# Reshaping a minibinder against a bacterial SDR oxidoreductase

The binder covered an exposed β-strand and the neighboring helices of a bacterial SDR family NAD(P)-dependent oxidoreductase, a surface of hydrophobic patches bordered by charged residues. The 81-residue minibinder paired its first strand with the target's and laid a helix on either side.

Target sequence: MSRLRGKIALVTGASRGIGRGIALRLAQEGAIIAVHYGKRRHEAEEVAHKIVQSGGEAFTIGADLSTLDGIHDLFAKSDEALRKRTGDNRFDILVNNAGIGQIVSLDS

Starting binder: QLREQFREQLRLARQRSGRLLVVFILRDPNGRIRLPVIYDDDEAEVEIDEAAVRDPLPDDDDDDDDREYRVLVALLDRLLR

In silico complex, binder last:
């Protein structure tokens, strides 16, 4: 059963490690996956290809999330890709995995 | 720095979703996964599915990928309910 059918997930840092695992698992549940990468474009394309080979839908987005400009670029590229695929820029799930190497304070 | 980046990501994601679920994957300085943090766009509190993180395997071999995947599965179950 495709429990996430009709859902769209943006997974940052999805070219390897847990981000890759999350992207693959969400796709197995029927979600369309935006596979974000920073520098590892070929690995991200392999993840997207594997999802498509399994009957799912995925695409890659390259962006440098260490800057605010890169974050805006991520969403601009997401908008472009989603409009081509679904007719709007909506998505449902953000998996923020690329916040690597720093501890996020919850006491904001 | 990181806080502003996360705030901007959340702001931009909310503009693109009517109901947004955000999962933060947190790591300690050794790279080991800490409990994930979930924001539900309805001002849901930080929610951690204790079933997903209880009884983690004690070893540092391939089990870390299994623990991460189990956390994801538990979060998916919440998302689908």
């Amino acid at each position: 059963m495709s429990r996430l059918r009709g859902k769209i997930a943006l997974v940052t840092g999805a070219s390897r490690g847990i981000g890759r695992g999350i992207a693959l698992r969400l796709a197995q549940e029927g979600a369309i996956i935006a596979v974000h990468y920073g520098k590892r474009r070929h690995e991200a394309e392999e993840v997207a290809h594997k999802i498509v080979q399994s009957g799912g839908e995925a695409f890659t987005i390259g962006a440098d999330l260490s800057t605010l400009d890169g974050i805006h670029d991520l969403f601009a590229k997401s908008d472009e890709a989603l409009r081509k695929r679904t007719g709007d820029n909506r998505f449902d799930i953000l998996v923020n995995n690329a916040g690597i190497g720093q501890i996020v304070s919850l006491d904001s | 720095q990181l806080r502003e980046q996360f705030r901007e990501q959340l702001r931009l994601a909310r503009q693109r979703s009517g109901r947004l679920l955000v999962v933060f994957i947190l790591r300690d300085p050794n790279g080991r996964i800490r409990l994930p943090v979930i924001y539900d766009d309805d001002e849901a509190e930080v929610e951690i599915d204790e079933a997903a993180v209880r009884d983690p395997l004690p070893d540092d071999d391939d089990d870390d990928d299994d623990r991460e995947y189990r956390v994801l599965v538990a979060l998916l179950d919440r998302l689908l309910r």

All structures and outcomes here are model predictions, untested by experiment. Each design was built on the running best and compared with it. Residues belong to the binder unless marked as the target's.

## The paired strand and flanking helices

V23->I + L72->I scored level with the starting design, which remained the running best. I23 kept the backbone hydrogen bonds to target L94 and N96, which need no particular side chain. In the second helix, I72 still touched target I22 and R25 and added G21.

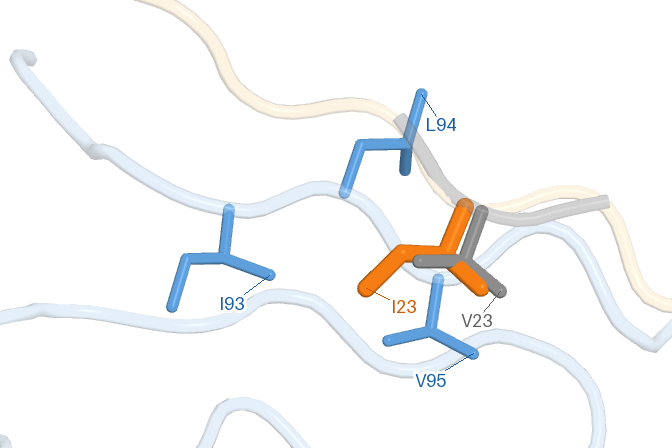
V23->I beside target I93, L94 and V95, with the old side chain gray, the new one orange and target residues blue. Throughout, dashed lines are the polar contacts of just the one model drawn; only those that persist from model to model count as bonds in the text.

F6->M + R16->Q + E68->L + L72->F scored far below the start and yielded no reliable binding geometry. In the first helix, R16 had lain against target F75 and F91 and formed a salt bridge with D79. Glutamine cannot supply that charge, though any of the mutations could have contributed.

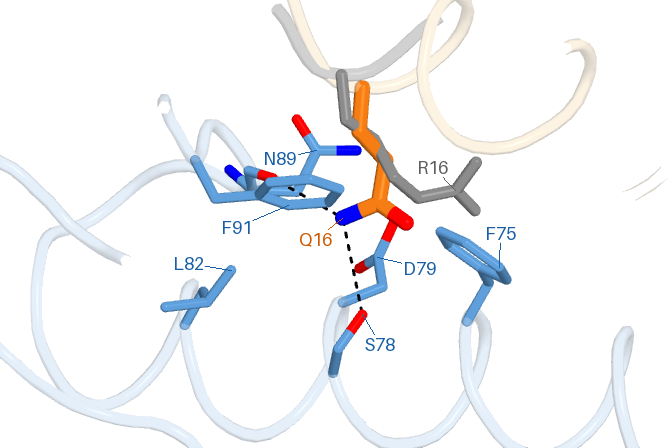
R16->Q near target F75, D79 and F91.

R16->Y + F24->W was also strongly disfavored, and the model could not place the binder with confidence. F24 had rested on target N96. Both this design and the previous one removed R16, hinting that its long, positively charged side chain mattered.

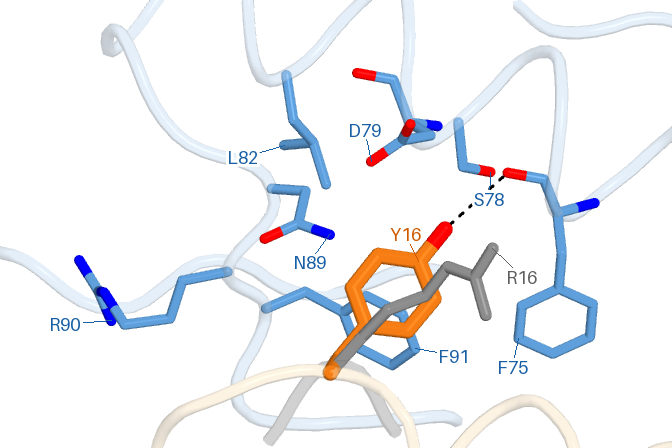
R16->Y near target F75, D79 and F91.

L72->F + D77->N left the prediction essentially unchanged and was not kept. F72 traded target I22 for L26 and E29 while retaining R25, and position 77 had no lasting contact in either form. Phenylalanine at 72 was therefore unlikely to explain the earlier loss of pose alone.

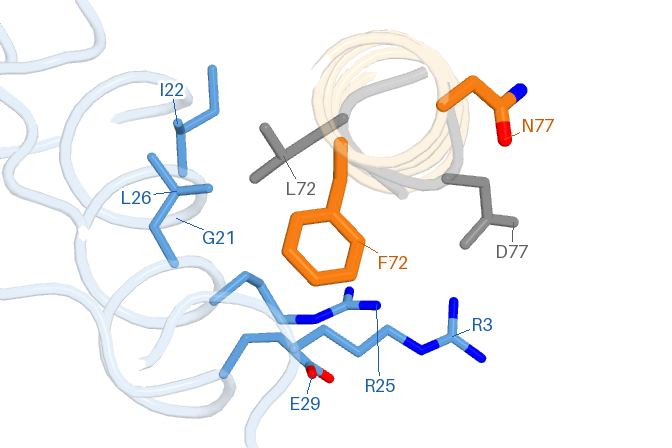
L72->F + D77->N near target R3, I22, R25, L26 and E29.

## The first helix and its connecting loop

Q5->R + S17->N + L21->V + L26->Q was predicted to bind more tightly and became the running best. In a shifted pose, the longer R5 hydrogen-bonded to the backbone of target L65 as well as S66, and reached T67 and L68. N17 kept serine's bond to the target F91 backbone and added contact with R90. V21 preserved the strand pairing, while Q26 only grazed the target. The added reach may have helped, but no mutation was tested alone.

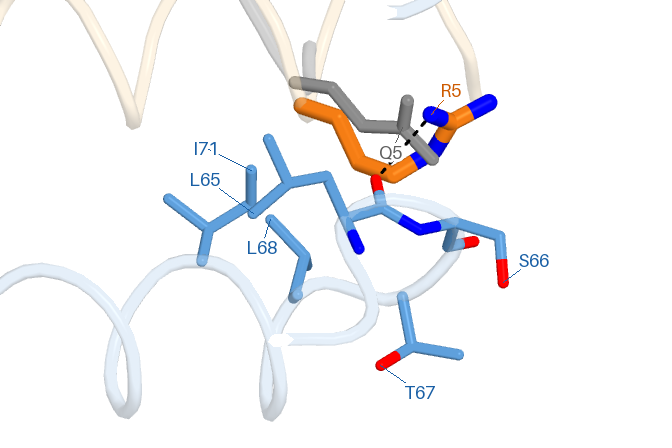
Q5->R beside target L65, S66, T67, L68 and I71.

F6->E + Y39->F scored about the same as the running best and was set aside. Both original rings had touched target I103. After a shift in pose, E6 merely brushed target N96 and F39 had no stable partner, suggesting that the I103 contacts were dispensable.

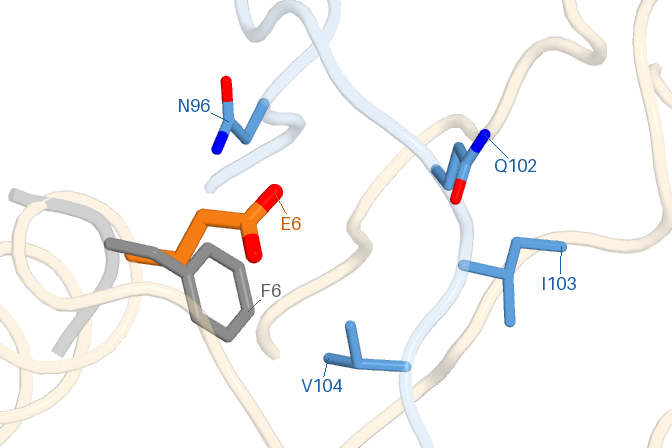
F6->E near target N96, I103 and V104.

F6->E + D28->K was strongly favored by the calculation and became the running best. The pose moved, placing E6 against target I100. N17 gained a hydrogen bond to target R90, and I48 and V53 reached target I18. Position 28 had no persistent contact before or after. Since F6->E had also appeared in a neutral design, the charge reversal may have acted indirectly, but the contacts did not show how.

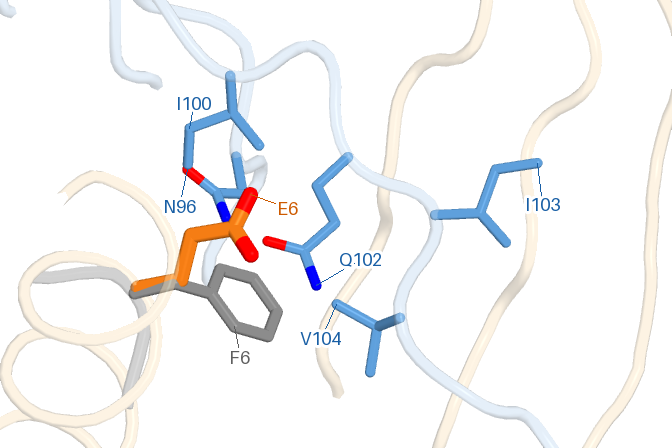
F6->E near target N96, I100 and I103.

## The approach to the strand

L20->A + Y69->R scored below the running best. L20, just ahead of the paired strand, had covered target F91 through L94, whereas alanine only skimmed F91 and D92. R69 lost tyrosine's contacts with target G21, I22 and R25, perhaps because arginine was repelled by R25. Either loss of packing could account for the result.

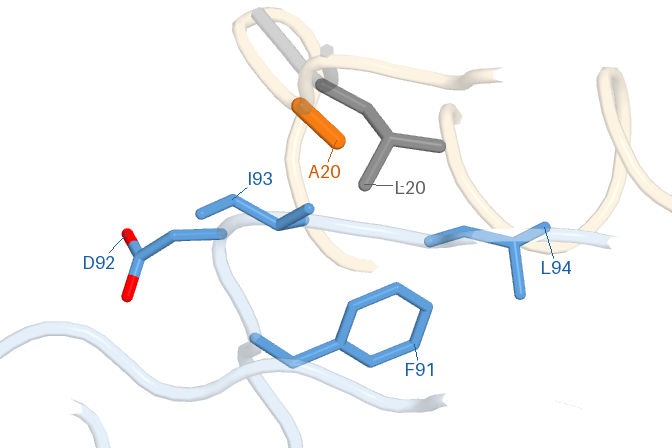
L20->A beside target F91, D92, I93 and L94.

L2->F + L20->E + D55->N + P56->A was predicted to bind far more weakly. As the pose shifted, E20 moved to target L94 and N96, and N17 lost its hydrogen bonds. Neutral N55 gave up salt bridges to target R20 and K50, A56 lost proline's packing on target L24 and Q28, and F2 found no partner.

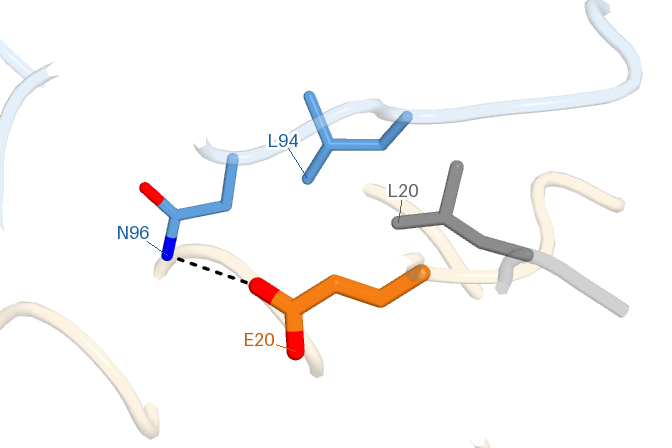
L20->E near target L94 and N96, with the old binder laid onto the new pose.

N17->A + V21->L scored far below the running best. Alanine could not reproduce asparagine's hydrogen bonds to target R90 and the F91 backbone. L21 kept the strand pairing and added contact with target I93, so the missing polar group seemed the likelier cause.

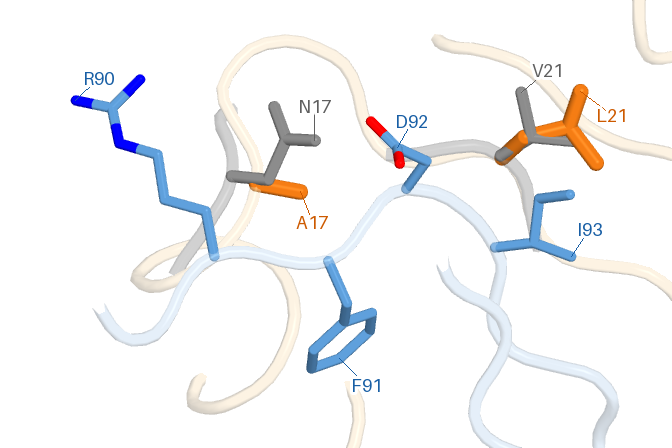
N17->A + V21->L beside target R90, F91, D92 and I93.

## The first helix and the binder's sheet

The calculation disfavored E6->K + E8->D. K6 only brushed target I100, where glutamate had packed. D8 retained target L68 but lost the packing and hydrogen bond with H72, plausibly because aspartate is one carbon shorter.

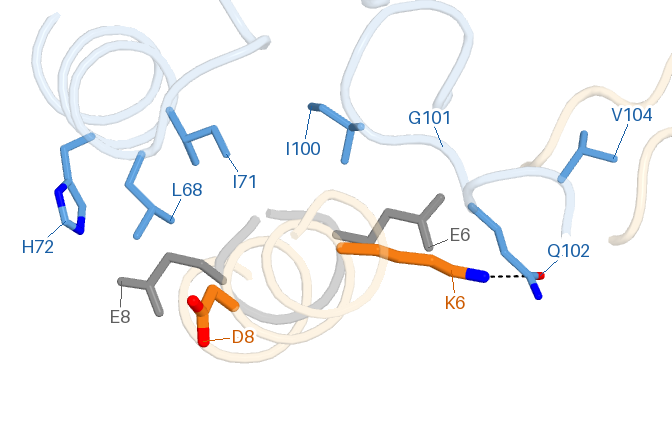
E6->K + E8->D near target L68, H72, I100 and Q102.

V22->W + P36->H was predicted to bind more weakly. Tryptophan packed against target L94 and N96, where valine had made only slight contact with L94, and position 36 stayed off the interface. Contacts with target I100, I18 and G21 disappeared elsewhere, so added local bulk did not mean a better overall fit.

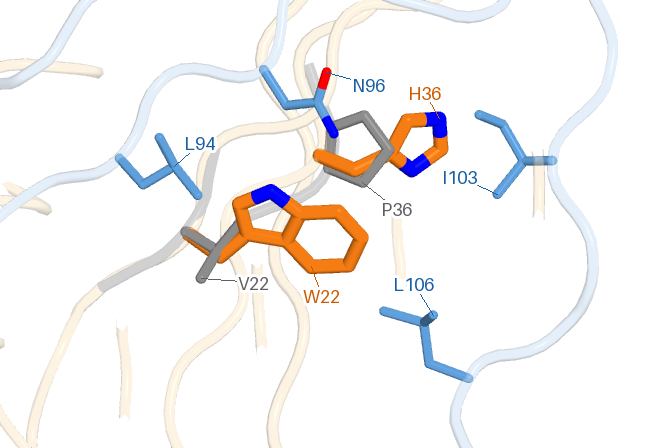
V22->W + P36->H near target L94, N96, I103 and L106.

I33->S + I48->V fell far below the running best. Both isoleucines, on the second and third strands, had packed against target I18, and neither smaller replacement did. I25 and V53 also left I18 as the pose shifted, suggesting that these residues worked as a hydrophobic cluster.

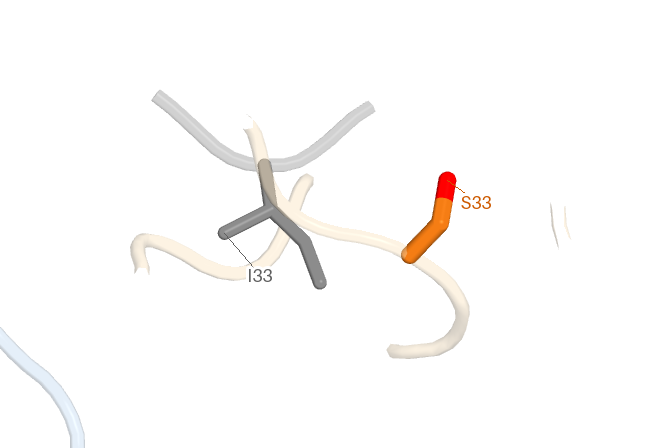
I33->S with the old binder laid onto the new pose and no target residue close enough to be drawn.

## The second helix and the strand's entrance

L20->Q + L80->F was strongly disfavored. Polar Q20 hydrogen-bonded to the target F91 backbone but lost the hydrophobic I93 and L94. F80 kept leucine's packing on target K7, D92 and I93 without its backbone hydrogen bond to K7. The new bond apparently did not offset the losses.

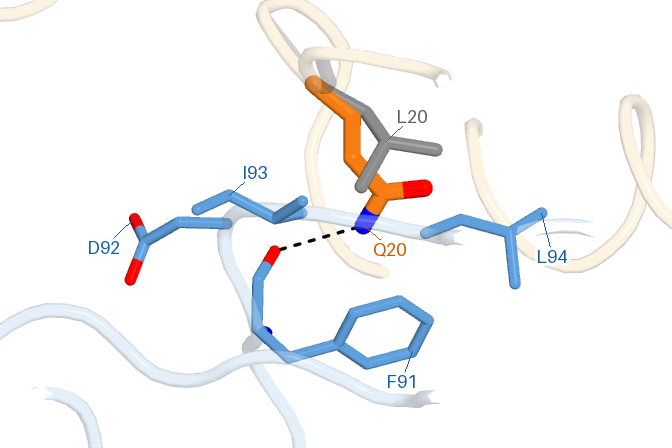
L20->Q beside target F91, D92, I93 and L94.

L76->E + D77->E was predicted to bind much more weakly. L76 had nestled against target L4 and L26. In the shifted pose, E76 took over the salt bridge to target R3 from position 77, but sat near the like-charged target E29. Replacing hydrophobic packing with a repelled charge was probably costly.

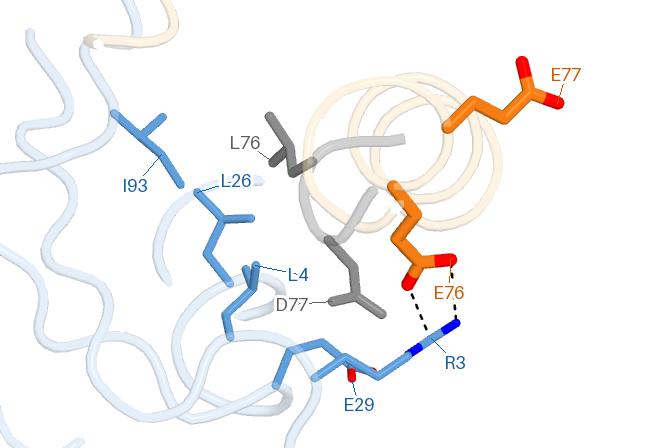
L76->E + D77->E near target R3, L4, L26 and E29.

L10->K + V21->F + I25->A + L80->W scored far below the running best. The pose shifted, and F21 lost valine's backbone pairing with target D92 and L94. A25 gave up packing on target I18, I22 and N97, W80 lacked the bond to target K7, and K10 lost a marginal contact. The disrupted strand was a plausible cause.

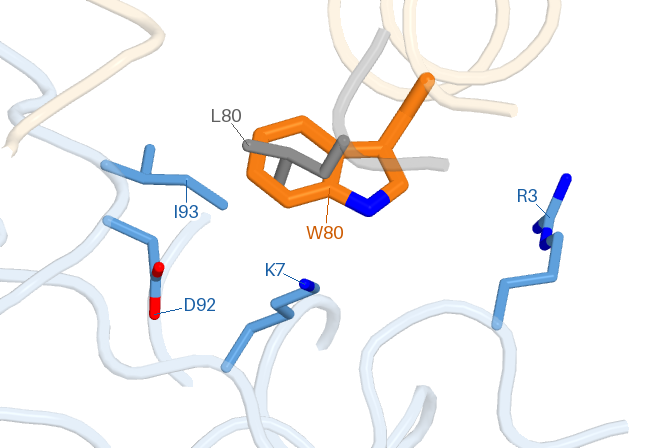
L80->W near target R3, K7, D92 and I93.

R3->F + D55->Q + L76->F + D77->R was disfavored by the calculation. F3 gained target V104, and F76 added target I93 to leucine's contacts. However, Q55 lost the salt bridges to target R20 and K50, and R77 could not pair with the positive target R3. The lost charge pairs may have outweighed the extra packing.

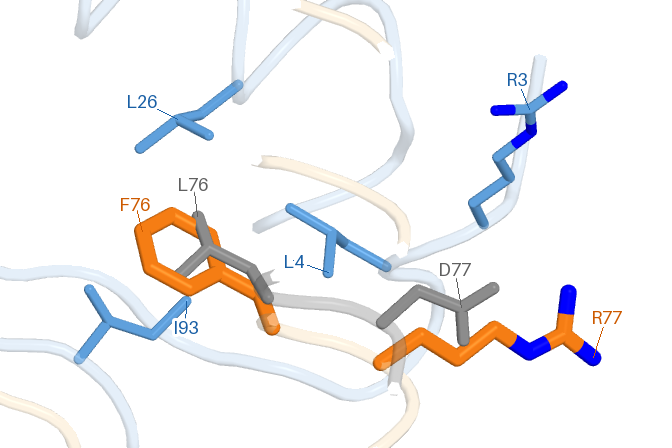
L76->F + D77->R near target R3, L4, L26 and I93.

L20->V + D61->V scored above the running best and replaced it. V20 stayed against target F91, D92 and I93 while releasing L94, and Q9 regained target I71. Position 61 had no lasting contact in either form. Unlike alanine, glutamate or glutamine, valine preserved hydrophobic packing on I93, although the contacts did not clearly explain the gain.

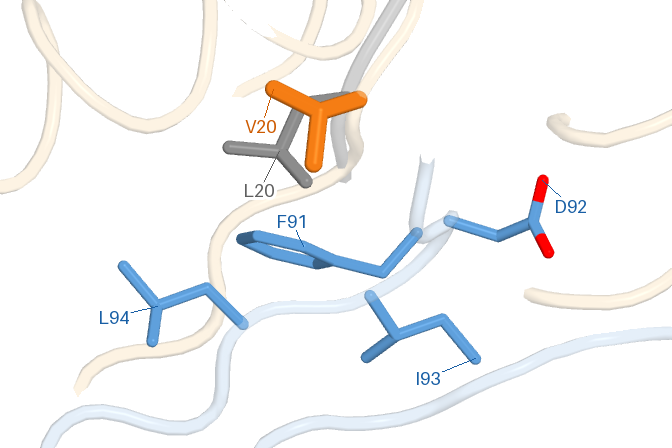
L20->V beside target F91, D92, I93 and L94.

## What the predictions favor

That last design was the overall best, scoring far above the start with a confidently modelled interface. It carried Q5->R + F6->E + S17->N + L20->V + L21->V + L26->Q + D28->K + D61->V.

Final binder: QLREREREQLRLARQRNGRVVVVFIQRKPNGRIRLPVIYDDDEAEVEIDEAAVRDPLPDDVDDDDDREYRVLVALLDRLLR

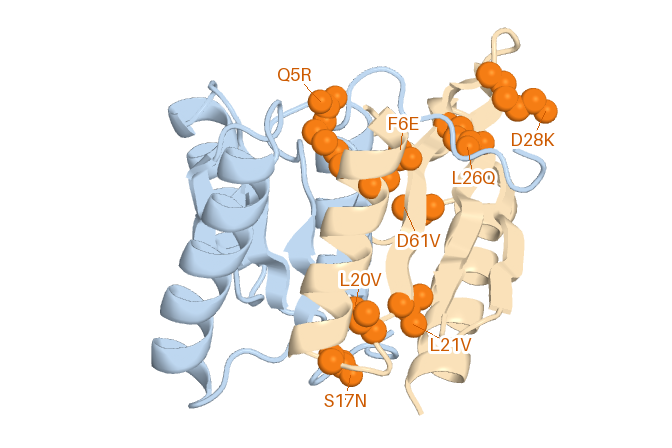
The final complex, with the target pale blue, the binder pale orange and side chains differing from the start as orange spheres.

Because mutations came in groups, the preferences at single positions remain inferences. The predictions favor backbone pairing of V21 and V23 with target D92, L94 and N96, preceded by a medium-sized hydrophobic residue at 20. Target I18 calls for a hydrophobic cluster that includes I25 and I33. Leucines at 76 and 80 suit target L4 and I93, and Y69 covers target I22 and R25.

Around this core, the models favor polar side chains with enough reach: R5 for the target S66 backbone, E8 for target H72, R16 for target D79 and N17 for the target F91 backbone. Acidic residues at 55 and 77 complement target R20 and R3.

The changes to avoid are shrinking the hydrophobic cluster, placing polar residues at 20 or an acid at 76, stripping away salt bridges or N17's hydrogen bonds, and adding aromatic bulk at 21, 22 or 80.